Q: The target is acyl-coenzyme A thioesterase 13 from Pentapetalae.

Target sequence: MEDDIPQKARKLLEGLSKGLGHELEAVTLEGMQVELAQKGLIRCNFVIPKHLSDQDGNWQAGAIAVLVDNVGAAAIFSSFGHLKASVAFDISYYSTAKIQEEVEIEAKVAGHKGKLASVVVKIKKKDSGEMIAMGKQWMTSVNVPQLSRL

Starting binder: EPRFRIRIVIRYRDVDPEDLKIVLIVFVFDFKGKRYSFDVDAESDSDDPDPRLSALFVAAYFAYKNLRLFQ

Every structure and binding outcome here is computed, with designs judged on their modelled interfaces rather than by measurement.

The first round tries S54L, in the binder's helix. What happens?

A: Predicted binding is about the same. The serine only grazes target L24, and the leucine finds no lasting contact. The starting design remains the template.

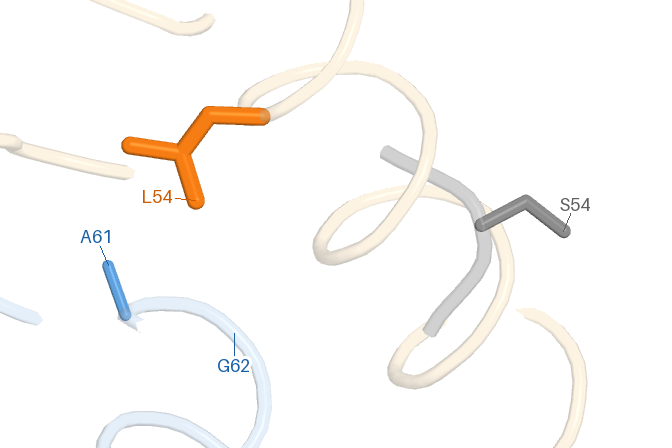
S54L near target A61 and G62, with the old side chain gray, the new one orange and target residues blue. Dashes in these pictures mark polar contacts in a single prediction; only those that persist from model to model count as bonds in the text.

Q: What about A60L/Y64G, in the same helix?

A: The pair leaves predicted binding essentially unchanged and is dropped. Binder A60 skims target A61, G62 and A65, whereas leucine rests against L24, G62 and V66. Glycine gives up the tyrosine's faint contacts with target D54 and A61. The pose also shifts, making the effects hard to separate.

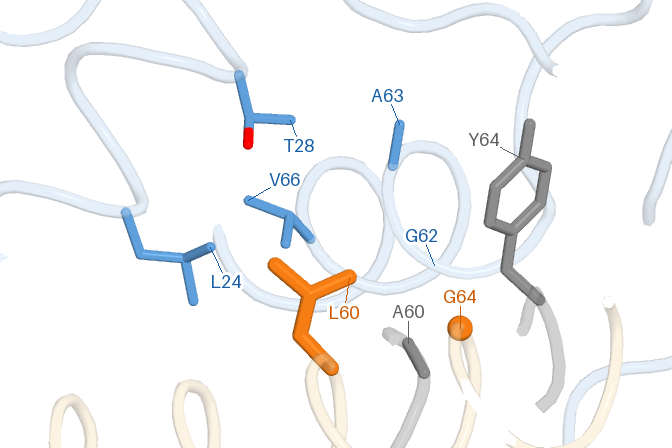
A60L/Y64G with target L24, G62 and V66.

Q: And R5P/E18S, in the first strand and a loop?

A: Predicted binding is far weaker, with no reliable pose, so the template stays. Binder R5 forms a salt bridge with target D90 and leans on S92, while binder E18 has no stable contact. Proline removes the charge and probably distorts a strand that pairs with the target's backbone.

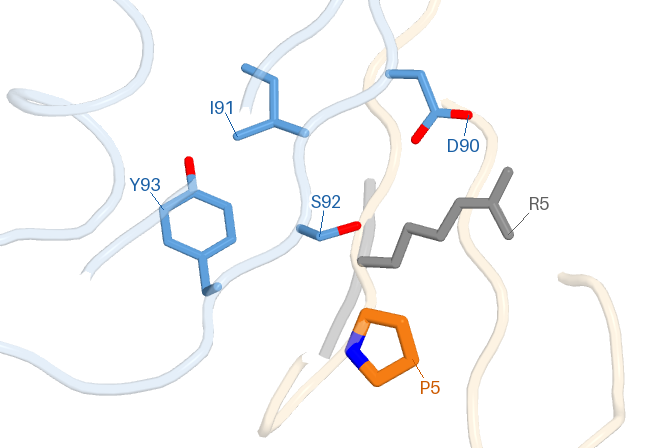
R5P laid onto the earlier pose, beside target D90 and S92.

Q: How do the loop mutations P17L/P49H fare?

A: They make no real difference to predicted binding and are not kept. Position 17 loses a glancing contact with target N143, and the histidine just brushes target H22. Binder R52 gains a salt bridge to target D69, without evident benefit.

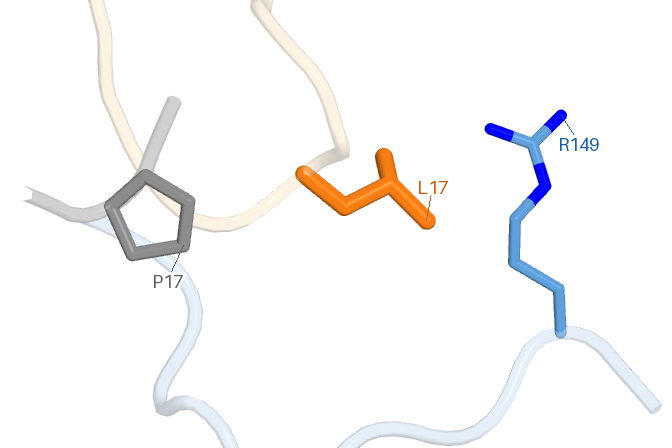
P17L with target R149.

Q: What does F4I/I8M do in the first strand?

A: It is predicted to impair binding and is discarded. In the template, binder F4 contacts target A61 and Y93, binder I8 contacts target F89, and both make backbone hydrogen bonds. The variant's pose is too uncertain to show which mutation is responsible.

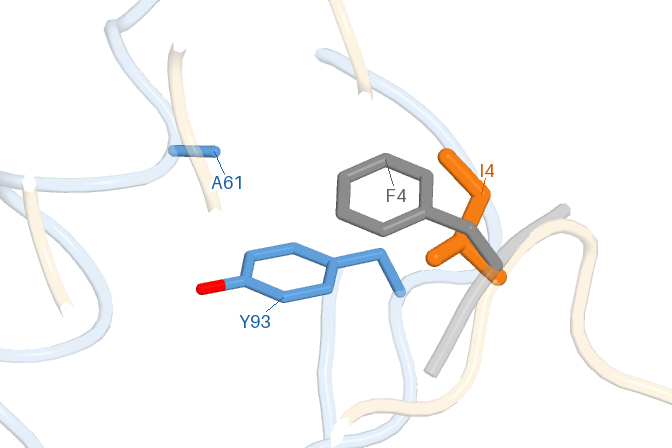
F4I with target A61 and Y93.

Q: Back in the helix, what about F57Y?

A: Predicted binding holds level, and the template is unchanged. Tyrosine keeps the phenylalanine's contact with target L24, reaches G62, A63 and V66, and hydrogen-bonds to Q60. Binder R7 meanwhile leaves target D90. Extra contacts need not add up to a gain.

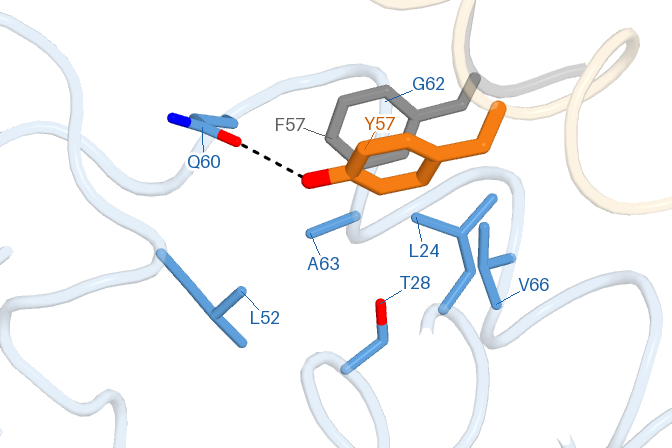
F57Y among target L24, Q60, G62, A63 and V66.

Q: What comes of R3L/R52V, in the strand and helix?

A: This design is predicted to bind better and becomes the template. L3 keeps the arginine's backbone hydrogen bond to target Y93 and its contact with Y94. Binder R52 hardly reaches target A85, but valine settles against F89, and neighbouring binder L53 gains contacts with target L24 and V66. Closer hydrophobic packing is a plausible cause, though neither mutation is tested alone.

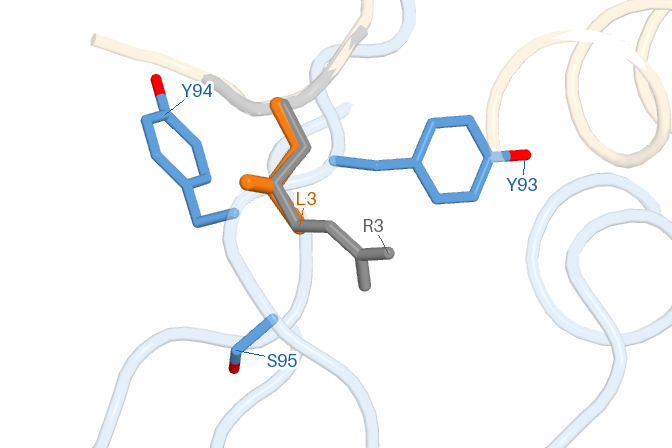
R3L beside target Y93, Y94 and S95.

Q: How about R5H/I8V, both in the first strand?

A: Predicted binding is weaker, so neither is kept. Histidine trades the salt bridge to target D90 for hydrogen bonds with D90, S92 and the I91 backbone, while binder R7 takes up a bridge to D90. V8 retains both the backbone bond and the packing with target F89. Losing the charge at position 5 may matter, as may the smaller valine.

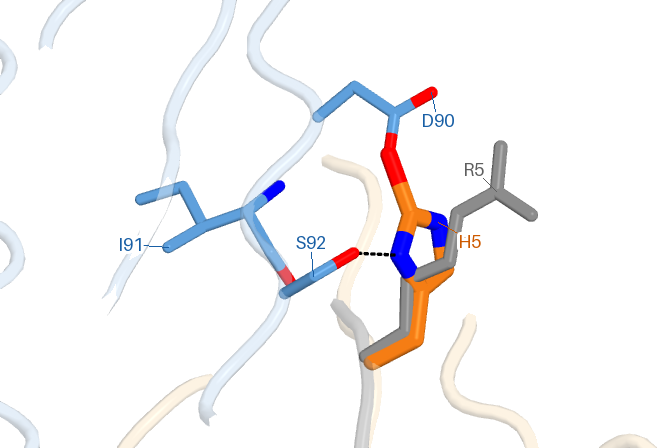
R5H with target D90, I91 and S92.

Q: And R5Y by itself?

A: It is predicted to impair binding, and the template stands. Tyrosine still lies against target S92 but cannot form the salt bridge with D90. Binder R7 again supplies one, apparently without compensating. This single mutation suggests that arginine matters specifically at position 5.

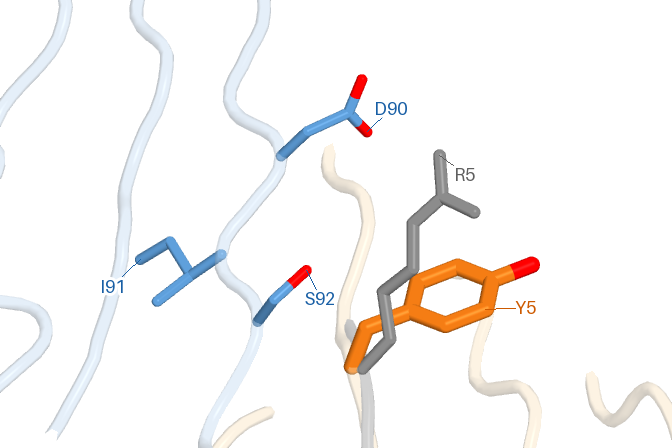
R5Y with target D90, I91 and S92.

Q: What happens with R5Q/E18R?

A: The variant is predicted to bind worse and is set aside. Glutamine hydrogen-bonds to target D90 and S92, and binder R7 bridges to D90 once more. Position 18 has no lasting contact with either charge. Neutral hydrogen bonds seem a poor substitute for R5's ion pair.

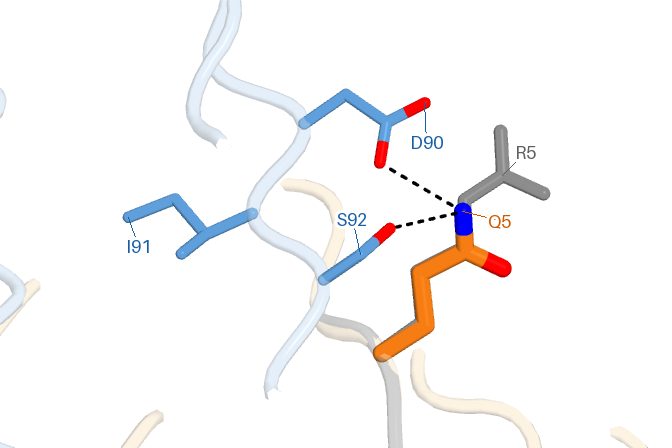
R5Q with target D90, I91 and S92.

Q: What about P17S/Y64H, in a loop and the helix?

A: Predicted binding weakens, and both are dropped. Serine loses the proline's light touch on target V142 and V144. Binder Y64, which in this template packs against and hydrogen-bonds to target D54, gives way to a histidine resting on A61. That lost bond might contribute, but the earlier design with glycine there holds level, so tyrosine does not look essential.

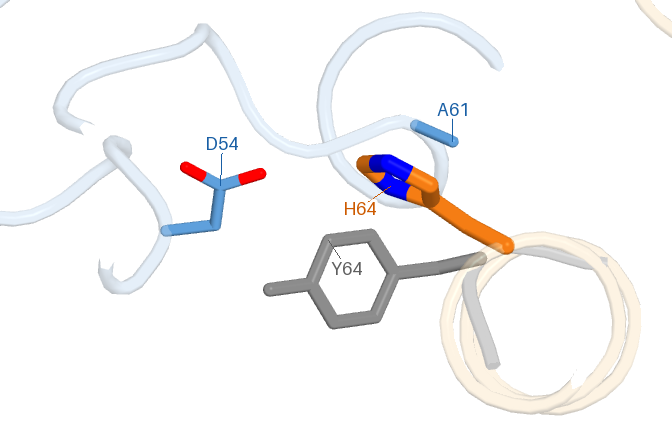
Y64H with target D54 and A61.

Q: How does F4L do in the first strand?

A: Predicted binding is stronger, and F4L joins the template. Like phenylalanine, leucine packs against target Y93 and bonds to its backbone. Elsewhere, binder V52 gains target S86 and binder F70 gains T96, while the R5 contact with target S92, I6 packing on target I91 and the Y64 hydrogen bond disappear. These contacts do not clearly explain the gain.

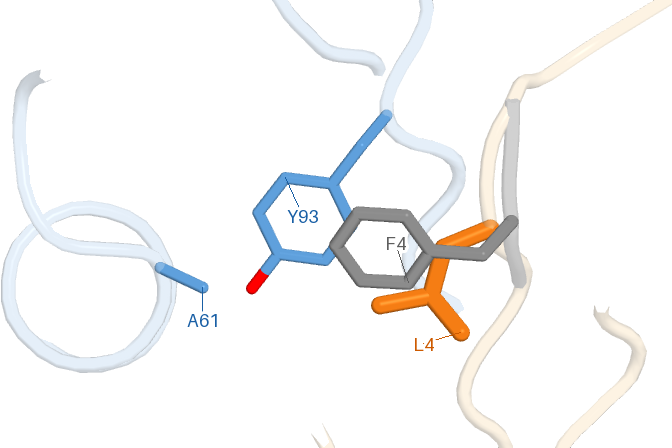
F4L with target A61 and Y93.

Q: And P49D/Y64D, in a loop and the helix?

A: Together they are predicted to impair binding and are not adopted. Position 49 touches target H22 as either proline or aspartate. At position 64, a ring lying against target D54 becomes a negative charge close to it, so repulsion is a likely contributor.

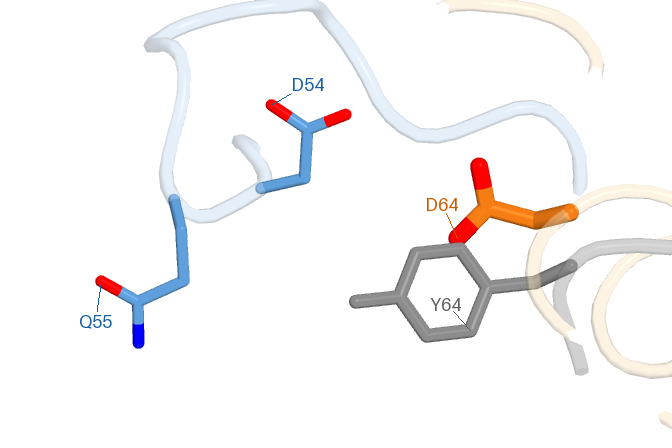
Y64D near target D54 and Q55.

Q: What does R5Q/L20I give?

A: Predicted binding is weaker, leaving the template as it is. Glutamine again reduces the salt bridge with target D90 to a hydrogen bond. In the binder's loop, isoleucine loses the leucine's contact with target V142. Either could contribute, and the result fits the other replacements of R5.

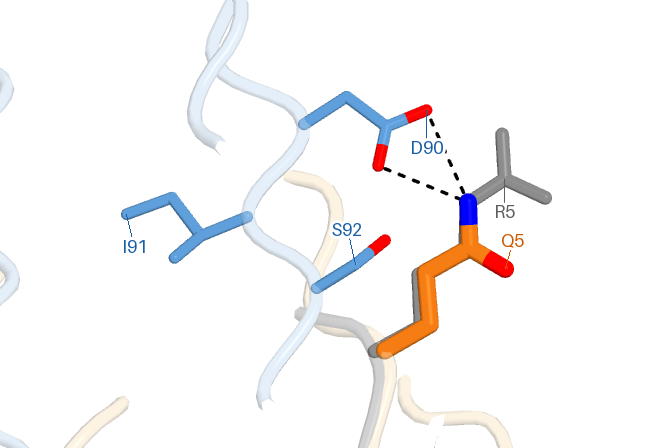
R5Q beside target D90, I91 and S92.

Q: How about L20K/L53M, in that loop and the helix?

A: This design is predicted to bind far worse and is discarded. Lysine loses the contact with target V142. Methionine keeps the leucine's contacts with target L24 and V66 and extends to the acidic E25 and D69. Binder Y12 gains target A85, while binder V52 loses S86. These modest changes do not account for so large a drop.

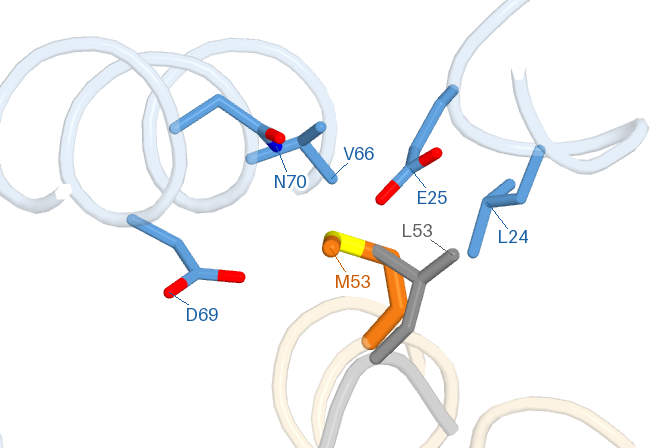
L53M among target L24, E25, V66 and D69.

Q: What about the loop mutations V15E/P17Y?

A: They are predicted to improve binding and enter the template. Position 15 has no stable contact before or after. Binder P17 only skims target V142 and N143, but tyrosine nestles against V87, K115, L116 and T140. Binder D16 gains a salt bridge to target K115 and binder Y12 meets A85, while binder L20 and Y64 lose their contacts. The ring probably anchors the loop where leucine and serine find no hold, although V15E may contribute.

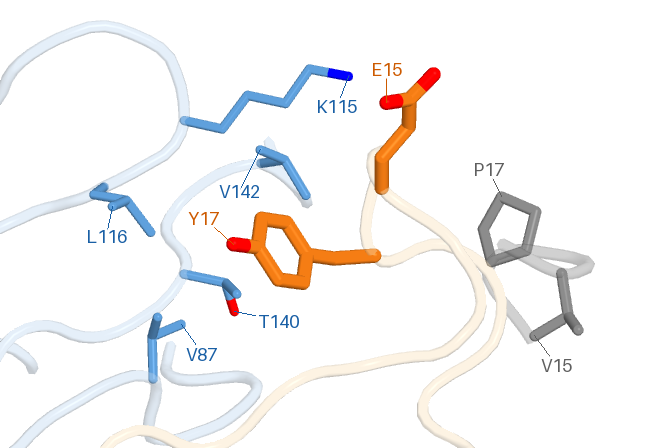
V15E/P17Y with target V87, K115, L116 and T140.

Q: Which design comes out best overall?

A: The one carrying R3L/F4L/V15E/P17Y/R52V, which has a confidently modelled interface and is predicted to bind far better than the start.

Its sequence: EPLLRIRIVIRYRDEDYEDLKIVLIVFVFDFKGKRYSFDVDAESDSDDPDPVLSALFVAAYFAYKNLRLFQ

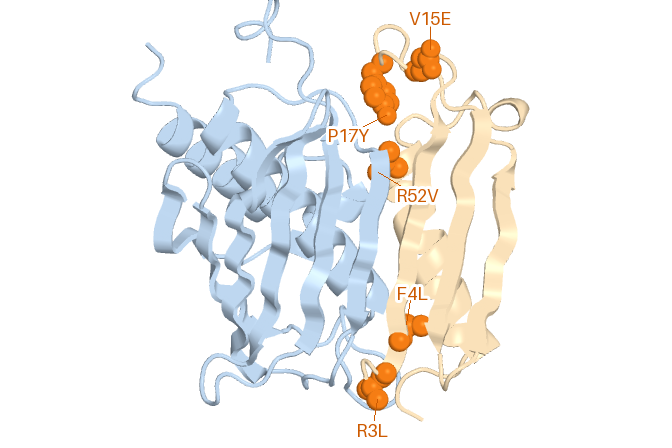
The final complex, with the target pale blue, the binder pale orange and the mutated side chains as orange spheres.

Q: What does this target want from a binder?

A: The predictions favor a strand that pairs with the target's own, through backbone hydrogen bonds from binder L3, L4, I6, I8 and I10 to target Y93, I91, F89 and V87. Hydrophobic side chains line this pairing, with leucine preferred over phenylalanine at binder position 4. Position 5 calls for arginine opposite target D90, since every design replacing it is predicted to bind worse.

The binder's helix offers a nonpolar face, with V52 and L56 against target F89, and L53 and F57 against target L24. In the loop, the models favor tyrosine at binder position 17, reaching target V87 and L116, with binder D16 paired to target K115.

They argue against proline in the pairing strand and a negative charge near target D54. Replacing binder I8, L20 or L53 also looks risky, though those mutations appear only in pairs.